# Designing a minibinder against a CoA-binding domain-containing protein

The target, possibly one domain of the full protein: MYGDEAAVRKILTGLGDTWAIVGLSSNQRRAAYGVAEVLQRYGKRVVPVHPKAETVHGEQGYASLADIPFDVDVVDVFVNSDLAGAVADEAVSKGAKAVWFQLDVIDEAAYDRTRAAGLEMVMDRCPAIEIPRLG

The starting minibinder, 92 residues long: SRAIRELKRILRELKELARRAKESGERDYEKANELAERASLILPKPMVQANYVMPGPDDEEDEEDESEILYEKLRYLIRYIESRIERMEAAQ

Predicted complex (target, then binder):
């Protein structure tokens, strides 16, 4: 489990509300779809990022982080571990404040370099699980 | 407590179902949704309902291995229930 409770709390409550959700499409059967809805109910602005650039949960989607025409605070990554490190690097280039790797998304080298670049980061966690625990 | 014991029973069944989905490609959505419903009798429904397995969109480009989709949903539900048990036990 990477990232402690303080990092989780800071990302969820202290770094702003704009979350780019990488891997979010209109496929309601994937975890990203439901987790994005939980984030919206928690008061976050979700920005779908997927090659299809679909509108999801009423939010305009984009094909990449670079295509988003405004700043994002958190990049939440649902793509598999082999691809996630490149997304974290893109989040650093985009100027995000934090990177969040979802359940079973693990890349220790990317974790280390993202934190060395000054971003908050957690891995193998889910906002839908962590939000009820903030209590 | 009865709630913790029931959640632990549900958790054991979910883990076995996840193992079969991962190892043999088994796709028992009915059992998975039954277990999620049993958990929803104890835990907040919106969080459990976010983990229900639903029919996929009719989009040929997004076709996925059904067992992989089931496995993902089971892992999320398992992690949620484990987290809730931990918190409930700490409050005893």
């Amino acid at each position: 489990m990477y990232g402690d409770e303080a990092a989780v709390r800071k990302i969820l409550t202290g770094l702003g509300d704009t979350w780019a959700i990488v891997g979010l499409s209109s496929n309601q059967r994937r975890a990203a779809y439901g987790v994005a809805e939980v984030l919206q109910r928690y008061g976050k602005r979700v920005v779908p990022v997927h090659p299809k650039a679909e509108t999801v949960h009423g939010e305009q989607g984009y094909a990449s982080l670079a295509d988003i025409p405004f700043d994002v605070d958190v990049v939440d990554v649902f793509v598999n571990s082999d691809l996630a490190g490149a997304v974290a690097d893109e989040a650093v280039s985009k100027g995000a404040k934090a990177v969040w790797f979802q359940l079973d998304v693990i890349d220790e080298a990317a974790y280390d370099r993202t934190r060395a670049a000054g971003l908050e980061m957690v891995m193998d966690r889910c906002p839908a699980i962590e939000i009820p625990r903030l209590g | 407590s009865r709630a913790i014991r029931e959640l632990k029973r549900i958790l054991r069944e979910l883990k076995e179902l996840a193992r079969r989905a991962k190892e043999s490609g088994e796709r028992d959505y009915e059992k998975a949704n039954e277990l999620a419903e049993r958990a929803s009798l104890i835990l907040p429904k919106p969080m459990v309902q976010a983990n229900y397995v639903m029919p996929g969109p009719d989009d040929e480009e997004d076709e996925e291995d059904e067992s992989e989709i089931l496995y993902e949903k089971l892992r999320y539900l398992i992690r949620y229930i484990e987290s809730r048990i931990e918190r409930m036990e700490a409050a005893q």

The site combines basic residues (Arg29, Arg30, Arg133), acidic ones (Asp104, Asp124) and nonpolar surface (Ala31, Val38, Leu103, Cys126, Ile129). The binder meets it mainly through its fourth helix. Every structure and outcome here is computed, not measured.

Each step mutates the parent, the best design so far, and is compared with it. Headings name binder residues.

## Glutamine in place of Asp59, methionine in place of Arg79, leucine in place of Glu86

Briefly, what do these mutations do to binding? They are predicted to impair it.

The binder's Arg79 touches target Leu103, hydrogen-bonds to the backbone of Asp124 and forms a salt bridge with its side chain. Methionine packs against Leu103 and Ile129 but makes neither polar link, a plausible cost. Binder Tyr76 also loses target Ala31 and Gln102, while positions 59 and 86 have little contact either way. The parent stays.

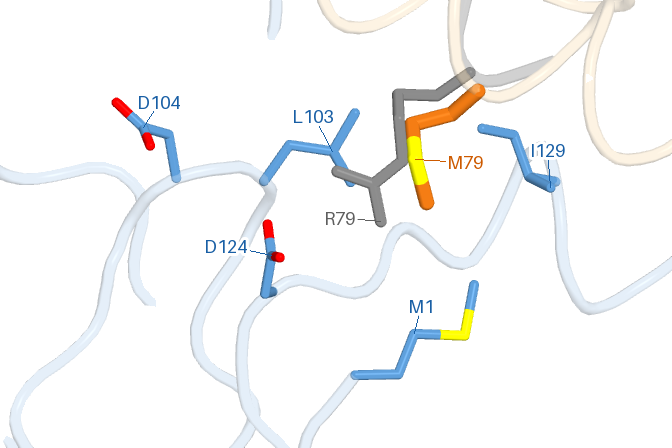
Methionine in place of Arg79 near target Leu103, Asp124 and Ile129, with the old side chain gray, the new one orange and target residues blue. In every panel, a dashed line is a polar contact in that particular model; the text goes by what most predictions agree on, which may be fewer bonds.

## Tyrosine in place of Glu64, phenylalanine in place of Ile69, tryptophan in place of Arg75

What is the verdict on these aromatics? Neutral, by prediction.

The pose shifts, and binder Tyr64 finds a target patch including Val22, His50 and Pro51. Phe69 lies against target Arg29 and Arg30, as isoleucine does. Trp75 gives up the salt bridge to target Asp104, so gains and losses may cancel. The parent is kept.

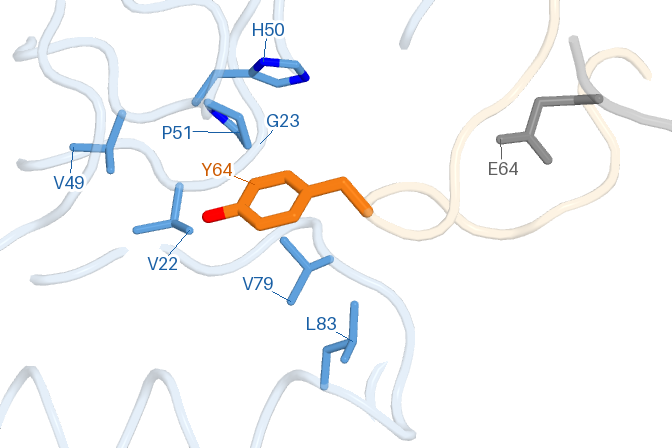
Tyrosine in place of Glu64 near target Val22, His50 and Pro51, with the old binder laid onto the new pose.

## Threonine in place of Asp62, leucine in place of Glu72, lysine in place of Arg79, tyrosine in place of Ser83

Frankly, is this bad news? Yes, predicted binding suffers badly.

No reliable complex emerges, so only the parent offers clues. Its Glu72 pairs with target Arg30 and hydrogen-bonds to the Ala31 backbone, neither of which leucine's side chain can do. The Arg79 links and the Ser83 hydrogen bond to target Arg133 are also at risk. The set is dropped.

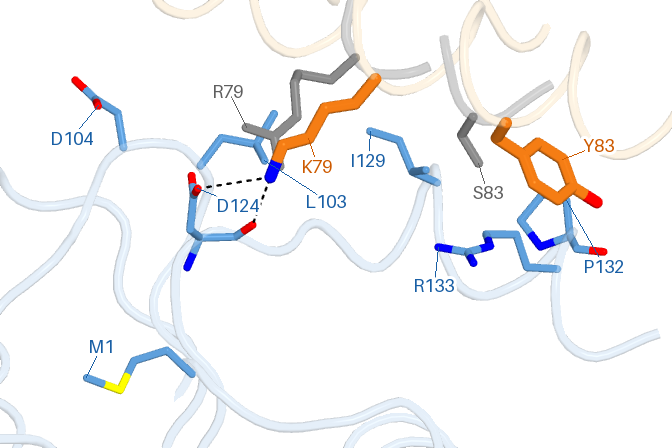
Lysine in place of Arg79 and tyrosine in place of Ser83, near target Asp124 and Arg133.

## Lysine in place of Glu72, glutamate in place of Arg84

After these charge reversals, how well does the design bind? Probably less well, the prediction says.

Binder Lys72 loses glutamate's hold on target Arg30 and Ala31, and the pose moves. Position 84 makes no lasting contact in either form, so a positive charge facing Arg30 is the likelier culprit. Neither mutation is kept.

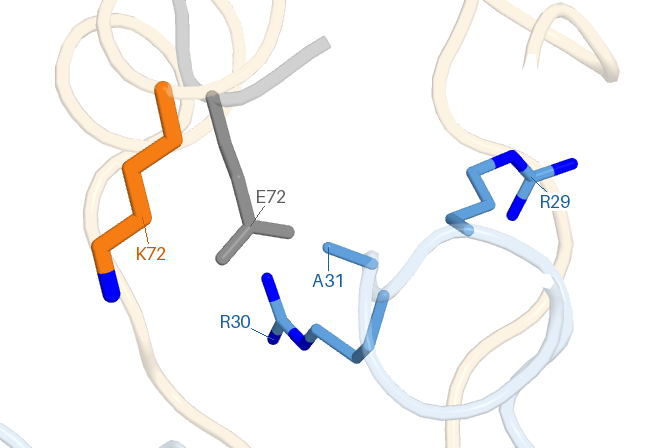
Lysine in place of Glu72 near target Arg29, Arg30 and Ala31.

## Alanine in place of Pro46, aspartate in place of Gly56

In short, what happens to binding? It is predicted to weaken.

Binder position 46, in the third helix, stays off the target, and loop position 56 only grazes target Arg29 before and after. Elsewhere, binder Arg87 loses its hydrogen bond to the backbone of target Pro132. The local contacts offer no explanation, and the parent stays.

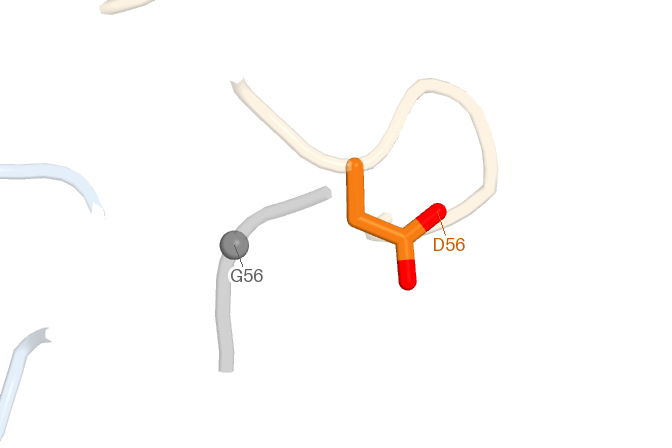
Aspartate in place of Gly56, with the old binder laid onto the new pose and no target residue close enough to draw.

## Phenylalanine in place of Glu64, lysine in place of Glu86

The verdict on this pair? Detrimental to predicted binding.

Binder Phe64 gains packing against target Asn27 and Arg30. Lys86, however, loses glutamate's faint contact with target Arg133, and binder Arg87 again releases Pro132. Removing an acid near Arg133 may outweigh the added packing. Both mutations are discarded.

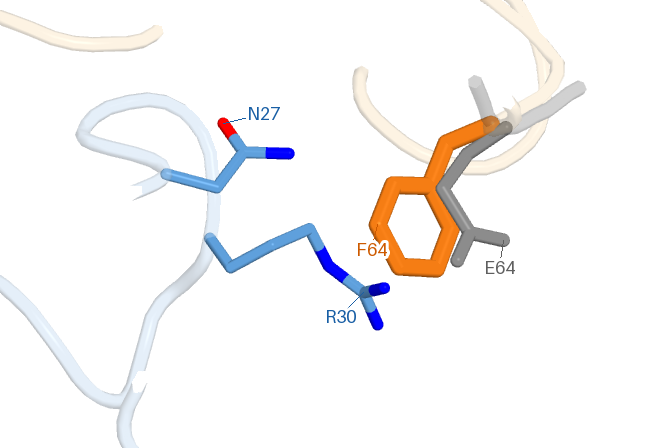
Phenylalanine in place of Glu64 near target Asn27 and Arg30.

## Alanine in place of Pro55, tyrosine in place of Gly56, leucine in place of Tyr76, lysine in place of Arg79

Honestly, do these spell trouble? Yes, modelled binding falls sharply.

The complex has no trustworthy arrangement. In the parent, Tyr76 covers target Ala31, Leu103 and Cys126 and hydrogen-bonds to Gln102. Leucine lacks both ring and hydroxyl, and lysine has fewer hydrogen-bond donors than Arg79. Either could matter, as could the loop mutations beside target Arg29. The parent remains.

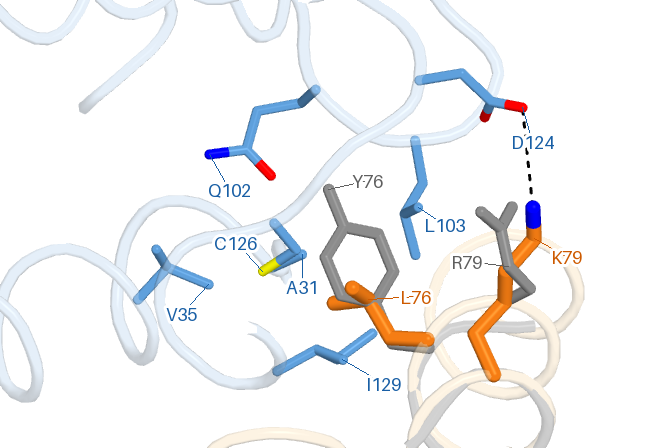
Leucine in place of Tyr76 and lysine in place of Arg79, near target Gln102, Leu103 and Asp124.

## Glutamate in place of Tyr29, arginine in place of Leu41, serine in place of Gly56, glutamate in place of Pro57

With these four, how well does the design bind? About as well as before, by prediction.

Binder position 29, in the second helix, loses its hydrogen bond to target Arg29, and none of the new side chains makes lasting contact. The pose shifts, bringing binder Arg79 against target Ile129. That hydrogen bond seems dispensable here, but the parent is retained.

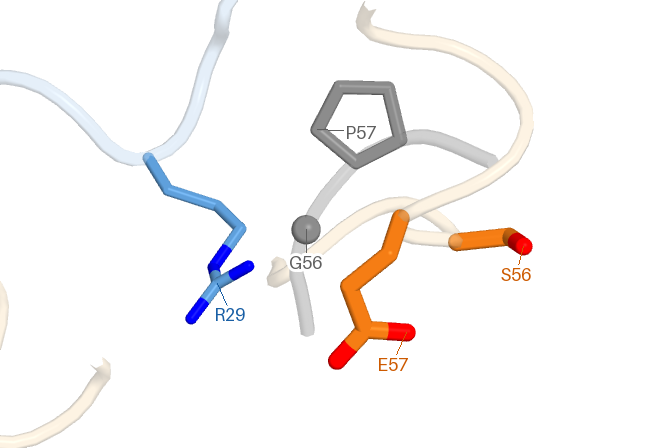
Glutamate in place of Pro57 and serine in place of Gly56 near target Arg29, with the old binder laid onto the new pose.

## Glutamine in place of Pro55, threonine in place of Glu61, glutamine in place of Glu72

Briefly, the effect on binding? A large predicted loss.

Glutamine resembles glutamate without the charge, yet binder Gln72 abandons target Arg30 and Ala31. Binder Tyr76 loses Ala31, Gln102 and Cys126 in the shifted pose. Gln55 now rests on target Arg30, while Thr61 stays clear. The charge at 72 may help position the whole helix. Nothing is carried forward.

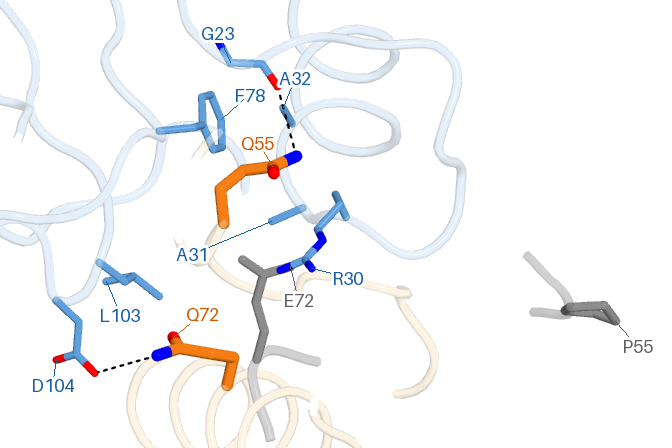
Glutamine in place of both Glu72 and Pro55, near target Arg30, Ala31 and Asp104.

## Arginine in place of Tyr29, valine in place of Pro55, asparagine in place of Glu61, leucine in place of Arg79

What verdict does this set earn? Strongly detrimental, as modelled.

No dependable pose is found. Leucine at binder position 79 cannot pair with target Asp124, and the new arginine replaces a partner of target Arg29 with a like charge. Their shares of the loss cannot be separated from the loop mutations. The parent stands.

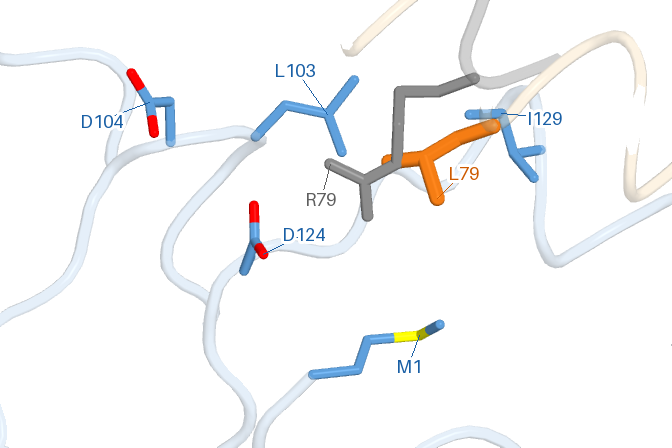
Leucine in place of Arg79 near target Leu103, Asp104 and Asp124.

## Lysine in place of Glu72, asparagine in place of Ser83

Candidly, is this pair bad news? Yes, predicted binding drops steeply.

The binder finds no convincing placement. Lysine again replaces the partner of target Arg30. This outcome is poorer than the earlier one with Lys72, hinting that asparagine suits target Arg133 less well than serine, though that step also mutates position 84. The pair is dropped.

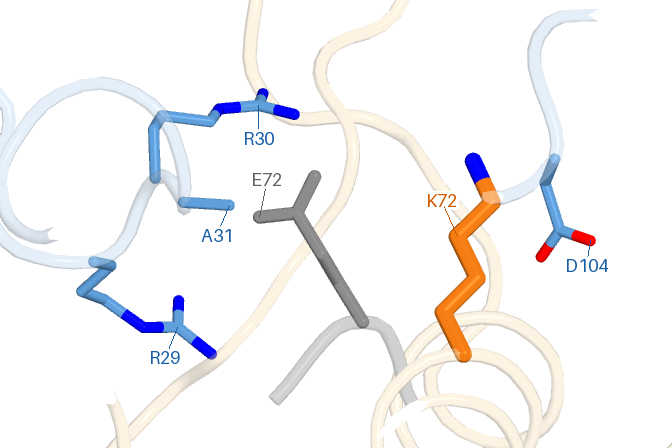
Lysine in place of Glu72 near target Arg30 and Ala31.

## Glutamate in place of Met47, glutamate in place of Asp65

After these mutations, how well does the design bind? Probably better, according to the prediction.

Binder Glu47 keeps methionine's packing on target Val38 and adds a salt bridge to target Arg41. Glu65, one carbon longer than the unengaged aspartate, reaches target Asn27 and Arg30. These links plausibly outweigh the losses as the pose shifts: binder Tyr76 leaves Ala31 and Gln102, and Arg75 leaves Asp104. This becomes the parent.

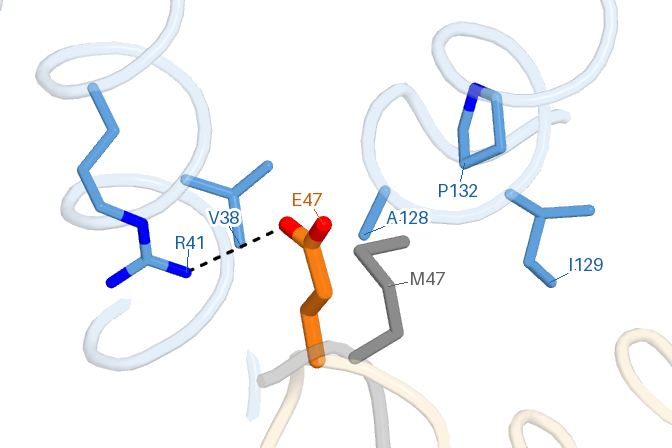
Glutamate in place of Met47 near target Val38 and Arg41.

## Tyrosine in place of Glu86, tyrosine in place of Arg87

In brief, what do two tyrosines do? They impair predicted binding.

In this parent, Glu86 forms a salt bridge with target Arg133, while Arg87 brushes Pro132 and Arg133. Neither tyrosine settles against the target, so the lost charge pair is the likely cost. Both are discarded.

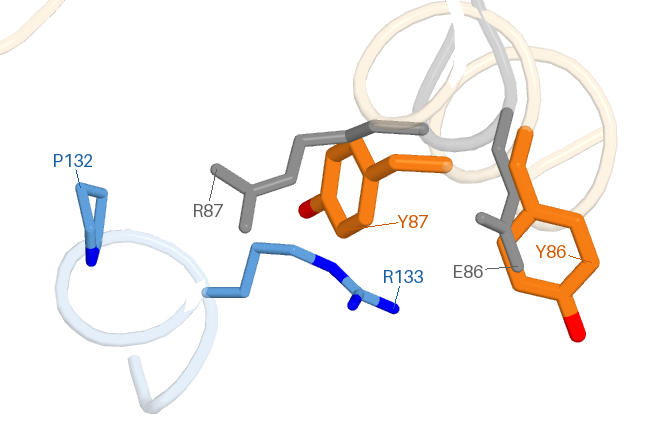
Tyrosine in place of both Glu86 and Arg87, near target Pro132 and Arg133.

## Histidine in place of Asn51, proline in place of Gly56, aspartate in place of Glu66, methionine in place of Arg87

And the verdict here? Beneficial, by prediction.

Binder Pro56 packs against target Arg29, which glycine only skims, and may stiffen the loop. Asp66 preserves the salt bridge to that arginine. Met87 lies against target Arg133 without bringing a like charge, and His51 makes no lasting contact. The pose shifts, restoring the links that binder Arg75 and Tyr76 had lost, though Glu65 loses its hydrogen bond to target Asn27. All four enter the new parent, with credit unassigned.

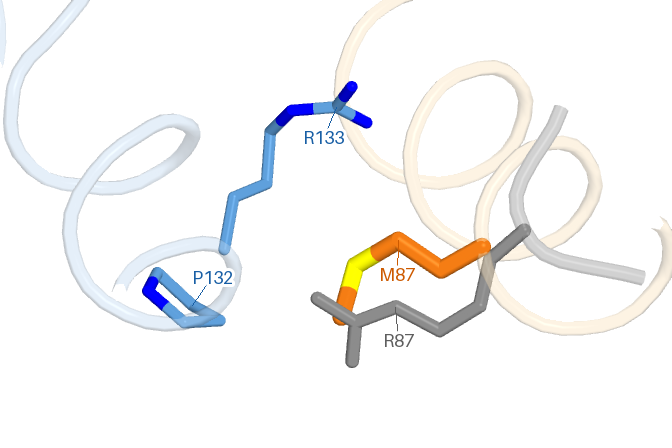
Methionine in place of Arg87 near target Pro132 and Arg133.

## Aspartate in place of Glu65, alanine in place of Arg84

Frankly, are shorter side chains bad news? Here, yes: predicted binding suffers.

The parent's Glu65 only brushes target Asn27, and its Arg84 only brushes Pro132. Both touches vanish, but such faint contacts explain the decline poorly. The parent is unchanged.

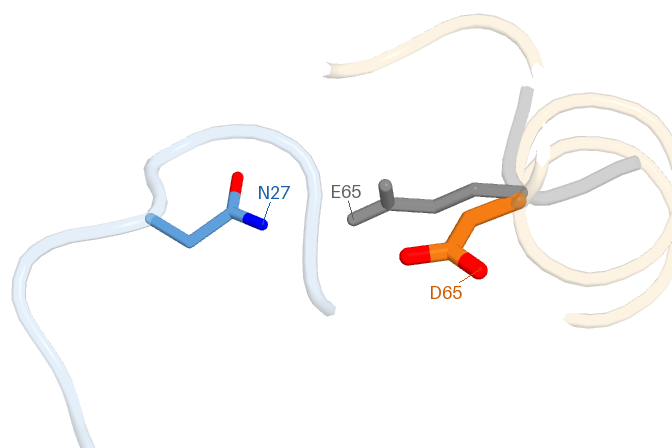
Aspartate in place of Glu65 near target Asn27.

## Aspartate in place of Pro56, tyrosine in place of Glu86

After this pair, how does binding fare? It is expected to be far weaker.

Binder Asp56 loses proline's packing on target Arg29 and forms no salt bridge. Tyr86 trades the bridge to target Arg133 for a glancing touch, and binder Ser83 loses a backbone hydrogen bond there. Loosening both ends of the interface may explain the large drop. Neither mutation is kept.

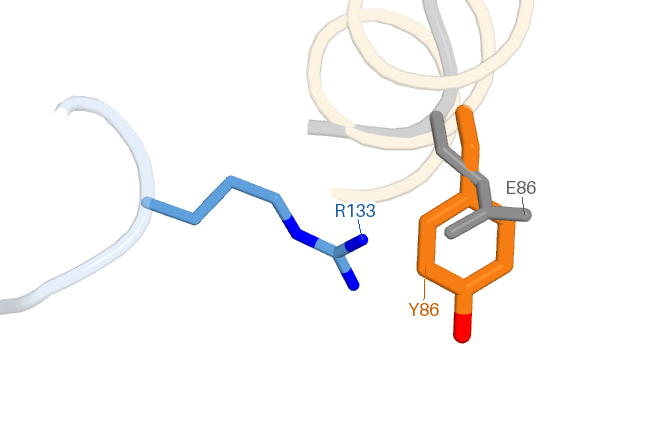
Tyrosine in place of Glu86 near target Arg133.

## Methionine in place of Tyr29, isoleucine in place of Glu72, phenylalanine in place of Tyr80

Briefly, what becomes of binding? It is predicted to fall a long way.

Binder Phe80 packs on target Ile129 just as tyrosine does. Met29 loses a hydrogen bond to target Arg29, a loss tolerated earlier. Suspicion therefore falls on Ile72, which loses contact with target Arg30 and Ala31. The parent stays.

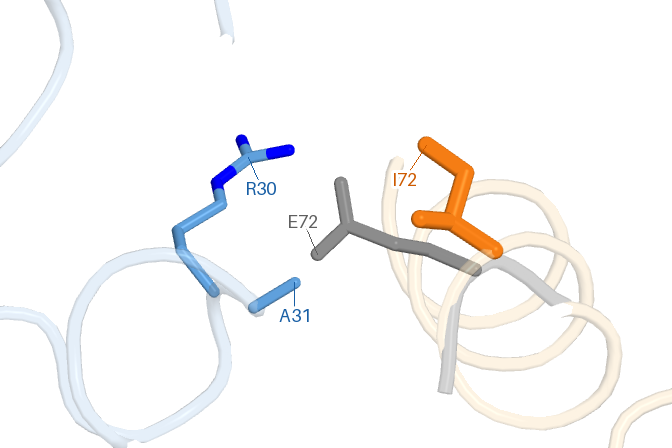
Isoleucine in place of Glu72 near target Arg30 and Ala31.

## Glutamate in place of Pro46, isoleucine in place of Met54, tyrosine in place of Leu70

The verdict on these three? Beneficial to predicted binding.

None of the new side chains holds the target, and position 54 even gives up contacts with target Gln28 and Arg29. The gains appear elsewhere: binder His51 packs on target Gly34 and Val38, and Pro57 on Arg29. The mutations may reshape the third helix and adjoining loop indirectly. All three are kept.

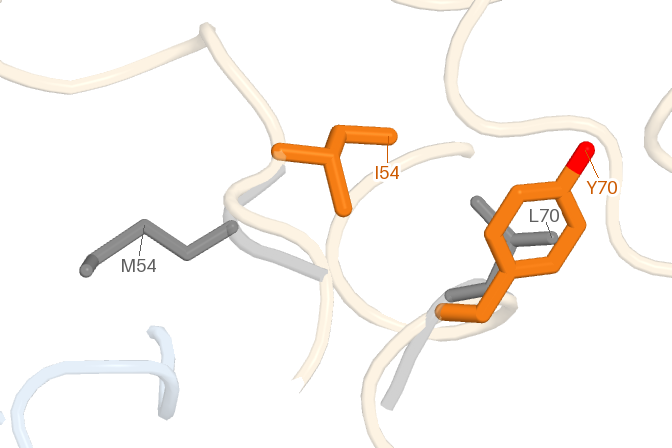
Isoleucine in place of Met54 and tyrosine in place of Leu70, with the old binder laid onto the new pose and no target residue close enough to draw.

## What this target wants

The best design overall comes from that last step: SRAIRELKRILRELKELARRAKESGERDYEKANELAERASLILPKEEVQAHYVIPPPDDEEDEEEDSEIYYEKLRYLIRYIESRIEMMEAAQ

It carries Glu46, Glu47, His51, Ile54, Pro56, Glu65, Asp66, Tyr70 and Met87. Its interface is confidently modelled, and its predicted binding is far better than the start's.

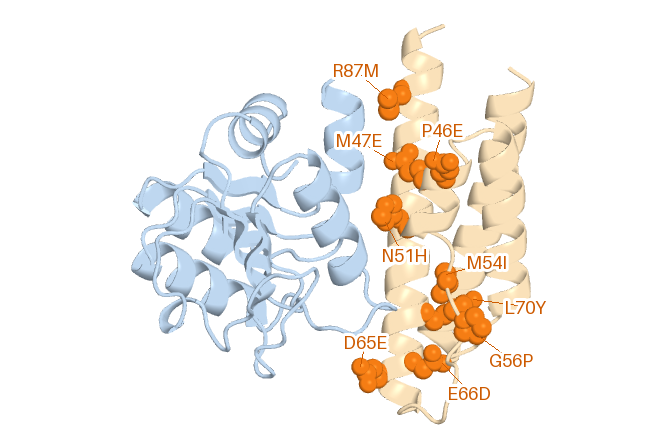
The final complex, target pale blue and binder pale orange, with side chains that differ from the start as orange spheres.

The predictions favor acids facing the target's arginines: binder Glu61 and Asp66 at Arg29, Glu68 and Glu72 at Arg30, and Glu86 at Arg133. In the middle, they favor binder Arg79 pairing with target Asp104 and Asp124, supported by Arg75, and Tyr76 covering target Ala31, Leu103 and Cys126 while bonding to Gln102.

Around this core, the favored design packs Ile69 against target Arg29 and Arg30, loop prolines against Arg29, His51 against Val38 and Tyr80 against Ile129. Its small, polar Ser83 and uncharged Met87 flank target Arg133.

The predictions argue against replacing binder Glu72, Arg79 or Glu86, even with glutamine at 72 or lysine at 79, and against aspartate at 56. Every step containing such a mutation fares worse, although none tests it alone.